Nanobody variants against a Planctomycetota DinB family protein

A helical tryptophan, followed closely by a run of histidines, marked the site on the target, a DinB family protein from Planctomycetota. All structures and binding outcomes described here came from prediction, and none was measured.

Target sequence: MSVSSTSIASIMLPEFDREMACTRKILEKVPADKLEWKANESLHTLGWNANHVAEIVGWTQFIIDEDVFNLAPVDGPAYETPSLSDPAKIIEAFDQNVSLARAALERTSDETMGEMWTMKAGEQTLMTITKGECLRTWVFNHTVHHRGILSVYLRMLGVADATAYG

Starting nanobody: ELQLVESGGGLVQAGGSLTVSCAASGDDIPLYNLGWSRQAPGKERELVAEIDVIGKTNYADTVKGRFTISRDNAKNTLYLQMNSLKPEDTAMYYCAAQFFPSPDSYDHWGQGTQVTVSG

Backbone model:
Amino acid sequence: MSVSSTSIASIMLPEFDREMACTRKILEKVPADKLEWKANESLHTLGWNANHVAEIVGWTQFIIDEDVFNLAPVDGPAYETPSLSDPAKIIEAFDQNVSLARAALERTSDETMGEMWTMKAGEQTLMTITKGECLRTWVFNHTVHHRGILSVYLRMLGVADATAYG
Amino acid sequence: ELQLVESGGGLVQAGGSLTVSCAASGDDIPLYNLGWSRQAPGKERELVAEIDVIGKTNYADTVKGRFTISRDNAKNTLYLQMNSLKPEDTAMYYCAAQFFPSPDSYDHWGQGTQVTVSG
């Protein structure tokens, strides 16, 4: 019963809830007047990082429900990272993305997690991996990665309590 | 391991044109955002042009309208066409690459090619 009945989603859901709550705590600390700030010229702005953190979780349902994502389809607009200029709207987008992602994780199956997912740019295949691997790496781990960067930037700006854990 | 080798630098008169190239070797070159930086003597390195995995370009204000970045994924080659060159464009030009799935910073650099603009 225990190990053999445990689905990938049943393990991921408690982690998802905890990590997204931690992520929200960091997003709440983003100062509205510092979105254009950079740690140096080679790095993305604070605002870009905040938008990206909110964006990542929003990929979840499309990874689960679709087999192909084309960054630059021949017959439509190229994909663009959101550039919201209001931290309250960034959090609103994050909350909406979390709600949709959680619903997708609740309804998915181990069979779906084993299915292939492909990222393309036009006709060029950029990568092909399982949906489970994509969610683990490019949603869960990637959220934590960019949230860590954001936390450091907030501390460089003197923001108090810019920590995800504790 | 990703390697970047620049070529095509040289001496050119002010107002002239020059193309520099960067040959990339390694796995998964199409997954990299690519760029050109330059460093003049005594100055900090400056990113002058970049082109991402979907072909979207960005330029520093100092070169906008004069420089054109392009990439040829079939040849794993990055180009910088430099027109209307000025003495202040004199610098060592470096090819740079950033792994697109984790786009934190440009972490891969070539050895550079010297561009010298006289007059």

Numbering is sequential along each chain, with no antibody scheme applied. The tryptophan, target W138, lay against the nanobody's CDR3, while CDR1 and CDR2 both met target strand residue L126. Each variant was made from and compared with the reference, meaning the best design so far.

P103G, in CDR3, improved predicted binding and became the reference. Glycine gave up proline's contact with target W48 but kept the backbone hydrogen bond to target H44. Binder S102 gained a backbone hydrogen bond to target H146, and binder S105 engaged target S42 and L43. A more flexible backbone may have let these neighbours settle.

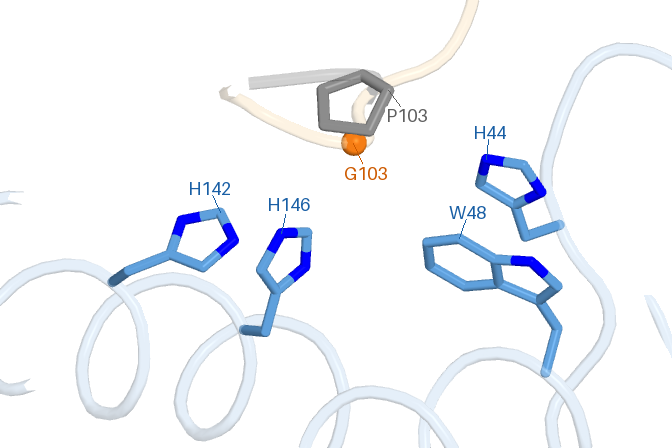
P103G near target H44, W48, H142 and H146, with the old side chain gray, the new residue orange and target residues blue. Here and below, any dashes link polar atoms that lie close in one sampled model; only those that persist from model to model count as bonds in the text.

I54F, in CDR2, sharply decreased predicted affinity. Isoleucine had nestled among target L71, A72 and A121. The variant could not be placed reliably on the target, so its contacts were unknown, though the rigid ring was plausibly too bulky.

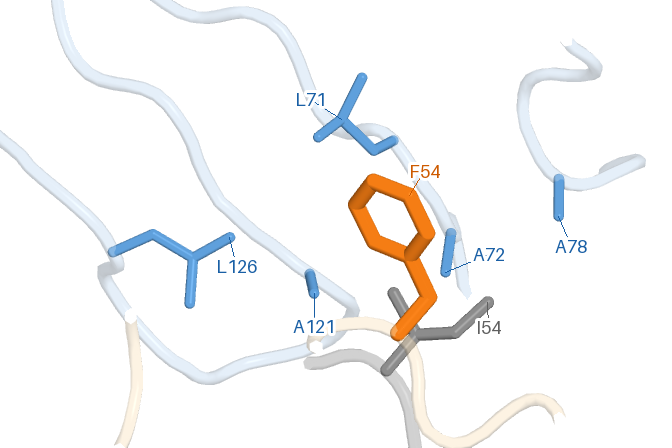
I54F with target L71, A72, A78, A121 and L126.

P101M and S105G, both in CDR3, together scored above the reference and were kept. Where proline had met only target W138, methionine also reached W59, M119 and M127, and its backbone hydrogen-bonded to H142. Glycine shed the serine's interactions with target S42 and L43. Binder K56 gained a salt bridge to target E80, binder Y106 bonded to the target S42 backbone, and binder F100 shifted from target L71 to L126, while binder G103 lost its bond to target H44. Better hydrophobic burial may have helped, but neither substitution was tested alone.

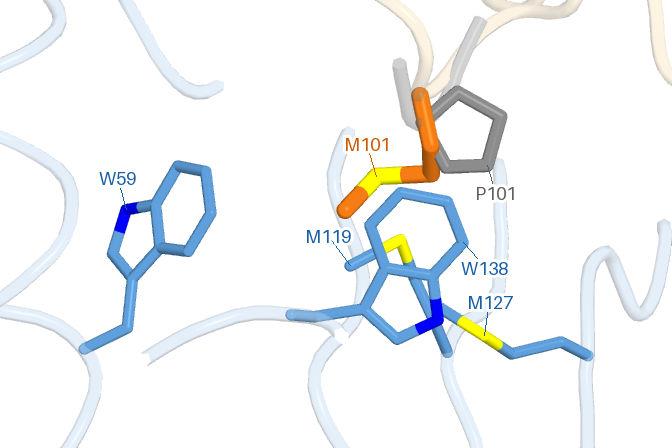
P101M with target W59, M119, M127 and W138.

With M101I, predicted affinity increased, giving a new reference. Isoleucine retained target W59, W138 and the backbone bond to H142 but let go of M119 and M127, and binder F100 picked up target M127. The stiffer, branched side chain probably fitted the tryptophans well while leaving room for its neighbour.

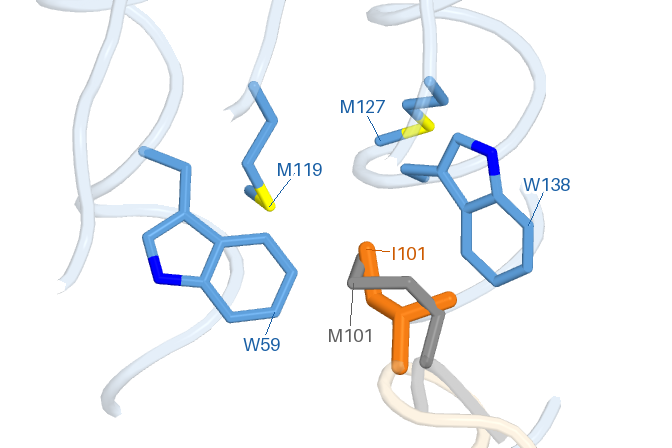
M101I with target W59, M119, M127 and W138.

Combining V53P in CDR2 with Y106R in CDR3 greatly reduced predicted binding. Proline only grazed target L126, where valine had rested. Arginine kept the backbone bond to target S42 and added a hydrogen bond to the E41 backbone, but binder F100 left target M119, L126 and M127 for L71. Lost strand packing may have outweighed the polar gains, although the share of each substitution was unclear.

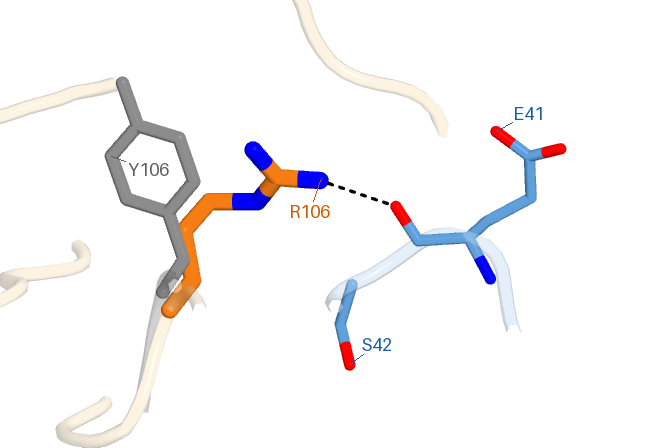
Y106R beside target E41 and S42.

The CDR3 variant F100L scored far below the reference. Phenylalanine had covered target M119, L126 and M127, whereas leucine merely brushed L71, M119 and L126. Binder P30, I54 and I101 also lost contact with target Q124, L71 and W59, respectively. The broad ring seemed to brace the surrounding interface.

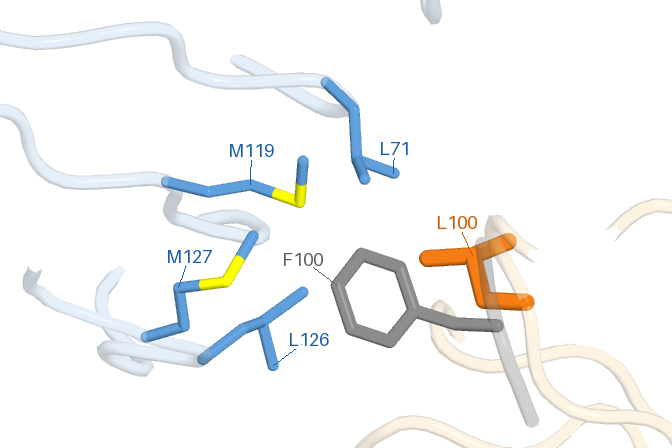
F100L with target L71, M119, L126 and M127.

When F100L was paired with Y106T, predicted affinity again decreased steeply. Leucine lay against target M119 alone, and threonine preserved the backbone bond to target S42. New contacts, including a hydrogen bond from binder N73 to target Q124, apparently could not make up for the missing aromatic rings.

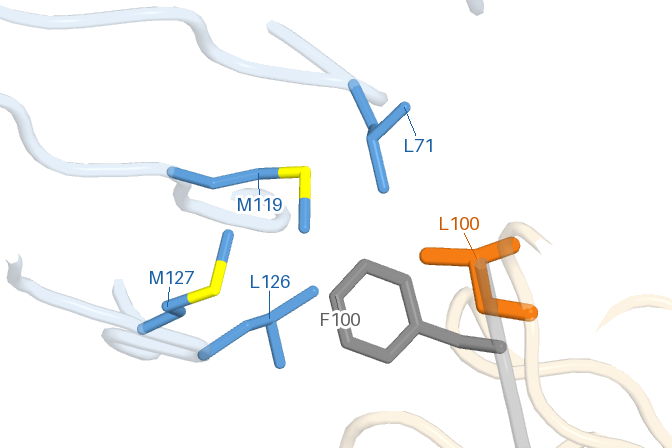
F100L in the double variant, with target L71, M119, L126 and M127.

I54L reduced predicted binding. Leucine still met target L71 and A121 but no longer A72, and binder F100 slipped off target M127. Since leucine and isoleucine are the same size, the position of the branch probably mattered.

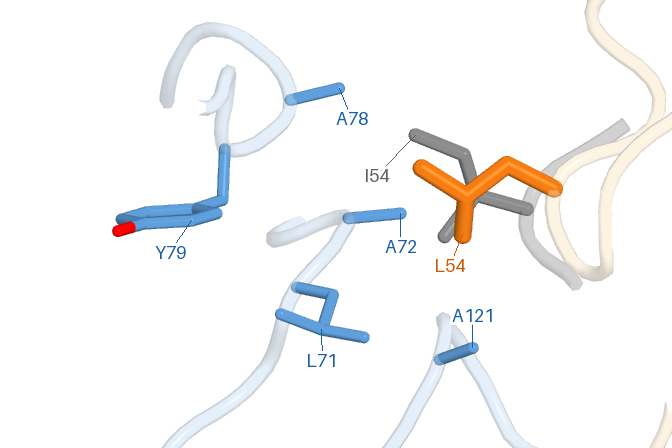
I54L with target L71, A72, A78, Y79 and A121.

I101V brought a large decrease in predicted affinity. Valine, one carbon smaller, kept target W138 and the backbone bond to H142 but fell short of W59, while binder I54 lost target A121. This suggested that position 101 needed to span both tryptophans.

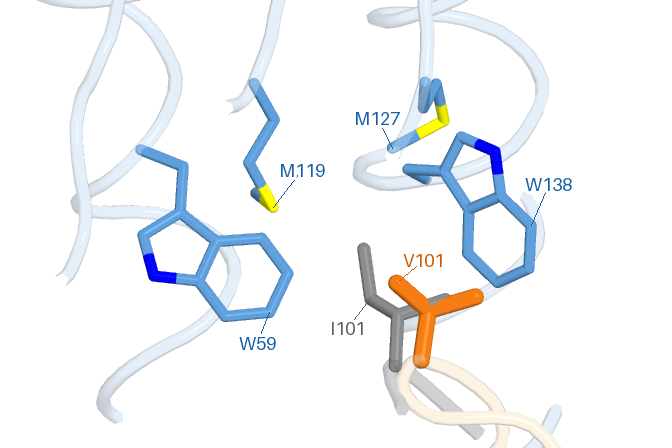
I101V with target W59, M119, M127 and W138.

G103W scored far below the reference. Glycine had only skimmed the surface, whereas tryptophan pressed against target W48, H52 and W59, and binder F100 lost target M127. The added packing did not explain the result, but a loop that favored a small, flexible residue here would fit both this variant and P103G.

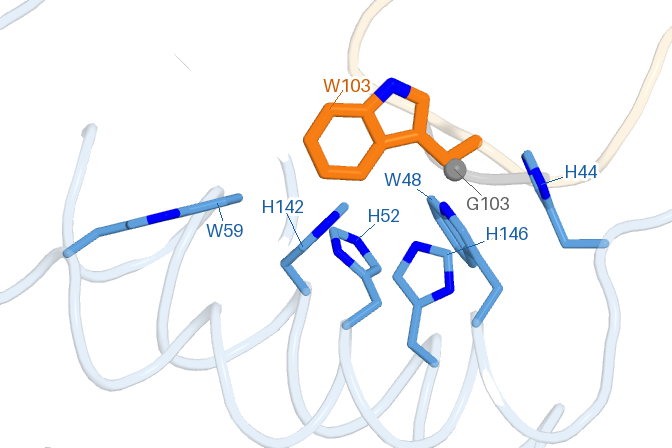
G103W with target H44, W48, H52, W59, H142 and H146.

With D104I in CDR3, predicted binding was much reduced. Aspartate had hydrogen-bonded to target H145. Isoleucine instead contacted target L43 and I149 and made a backbone bond with H44, while binder S102 lost its bond to target H146. Hydrophobic contact appeared to be a poor trade for polar pairing with these histidines.

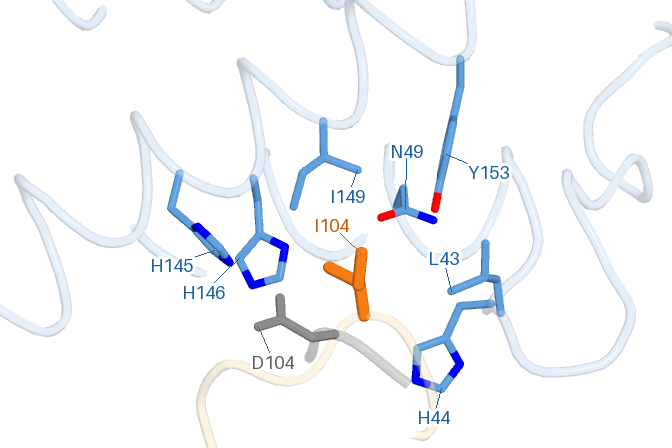
D104I with target L43, H44, H145, H146 and I149.

Y106P strongly decreased predicted affinity. The backbone hydrogen bond to target S42 disappeared, as did the contacts of binder P30 with target Q124 and binder I54 with target A121. Proline's lack of an amide hydrogen and its constrained backbone were plausible causes.

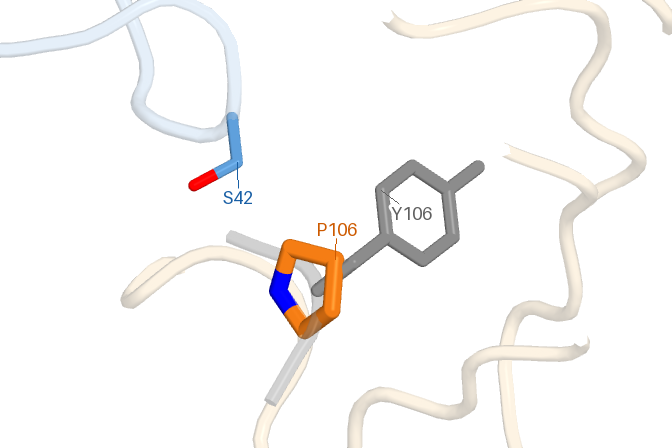
Y106P beside target S42.

In CDR1, L31D scored below the reference. Leucine had leaned on target L126, which aspartate hardly reached. A short, charged side chain was presumably a poor partner for this hydrophobic strand residue.

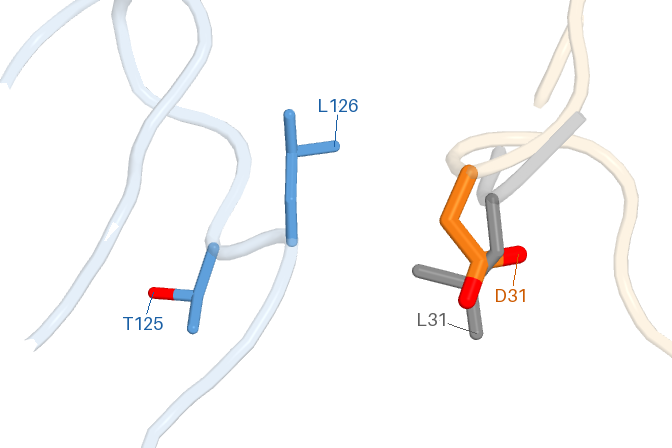
L31D beside target T125 and L126.

Y106K left predicted binding greatly reduced. Lysine made the same backbone bond to target S42 as tyrosine, so the contacts offered no explanation. The aromatic ring may have supported the shape of CDR3, which would also fit the other variants at this position.

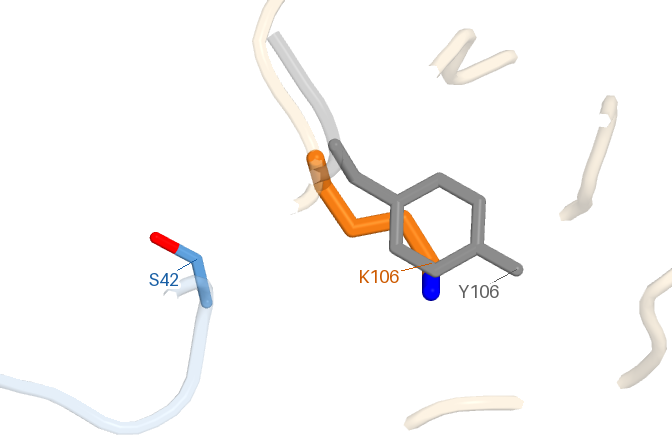
Y106K beside target S42.

Q98E, in CDR3, increased predicted affinity and was carried forward. Glutamine had made only glancing contact with target H44, while glutamate formed a hydrogen bond to it. The carboxylate, similar in size to the amide, was probably a better acceptor for the histidine.

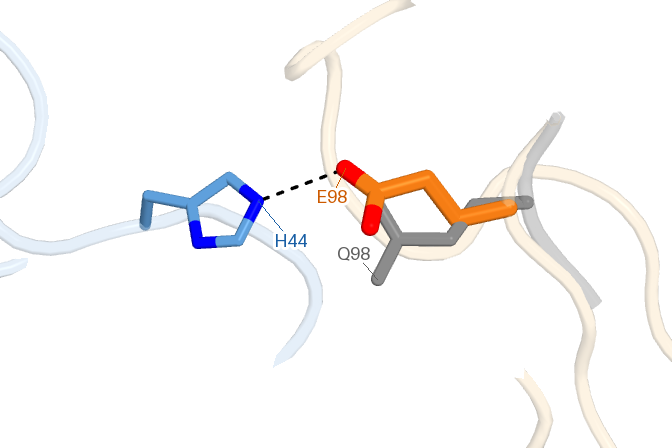
Q98E beside target H44.

I54W scored far below this new reference. Tryptophan held on to target L71 and A72 but lost A121. Although binder Y106 gained packing against target S42, binder P30, F100 and I101 came away from target Q124, M127 and W59, respectively. The large ring likely displaced the neighbouring loops.

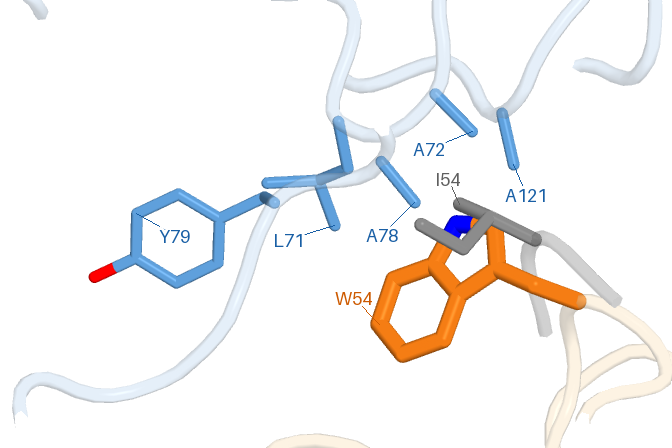
I54W with target L71, A72, A78, Y79 and A121.

The best design overall carried Q98E, P101I (by way of methionine), P103G and S105G. Its predicted binding was greatly improved over the start, and its interface was modelled with confidence.

Final nanobody: ELQLVESGGGLVQAGGSLTVSCAASGDDIPLYNLGWSRQAPGKERELVAEIDVIGKTNYADTVKGRFTISRDNAKNTLYLQMNSLKPEDTAMYYCAAEFFISGDGYDHWGQGTQVTVSG

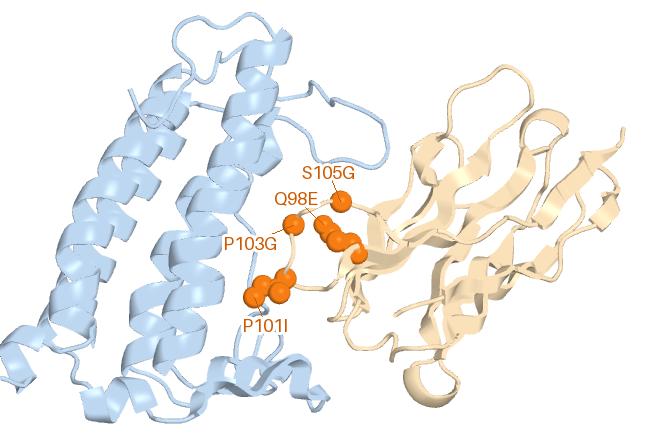
The final complex, with the target pale blue, the binder pale orange and side chains that differ from the start as orange spheres.

Taken together, the predictions favored a closely fitted hydrophobic centre on the binder: I101 spanning target W59 and W138, an aromatic F100 across target M119, L126 and M127, and a beta-branched I54 against target L71, A72 and A121. Binder L31 and V53 added nonpolar cover for target L126. Around this centre, the favored design offered polar partners, with acidic E98 and D104 facing target H44 and H145, K56 facing target E80, and the backbone at 101, 102 and 106 bonding to target H142, H146 and S42. Glycine was preferred at binder position 103 and tyrosine at 106. The binder changes to avoid, by these predictions, were aromatic rings or altered branching at 54, smaller side chains in place of F100 or I101, bulk at 103, a negative charge at 31, a hydrophobic residue at 104, and proline or lysine at 106.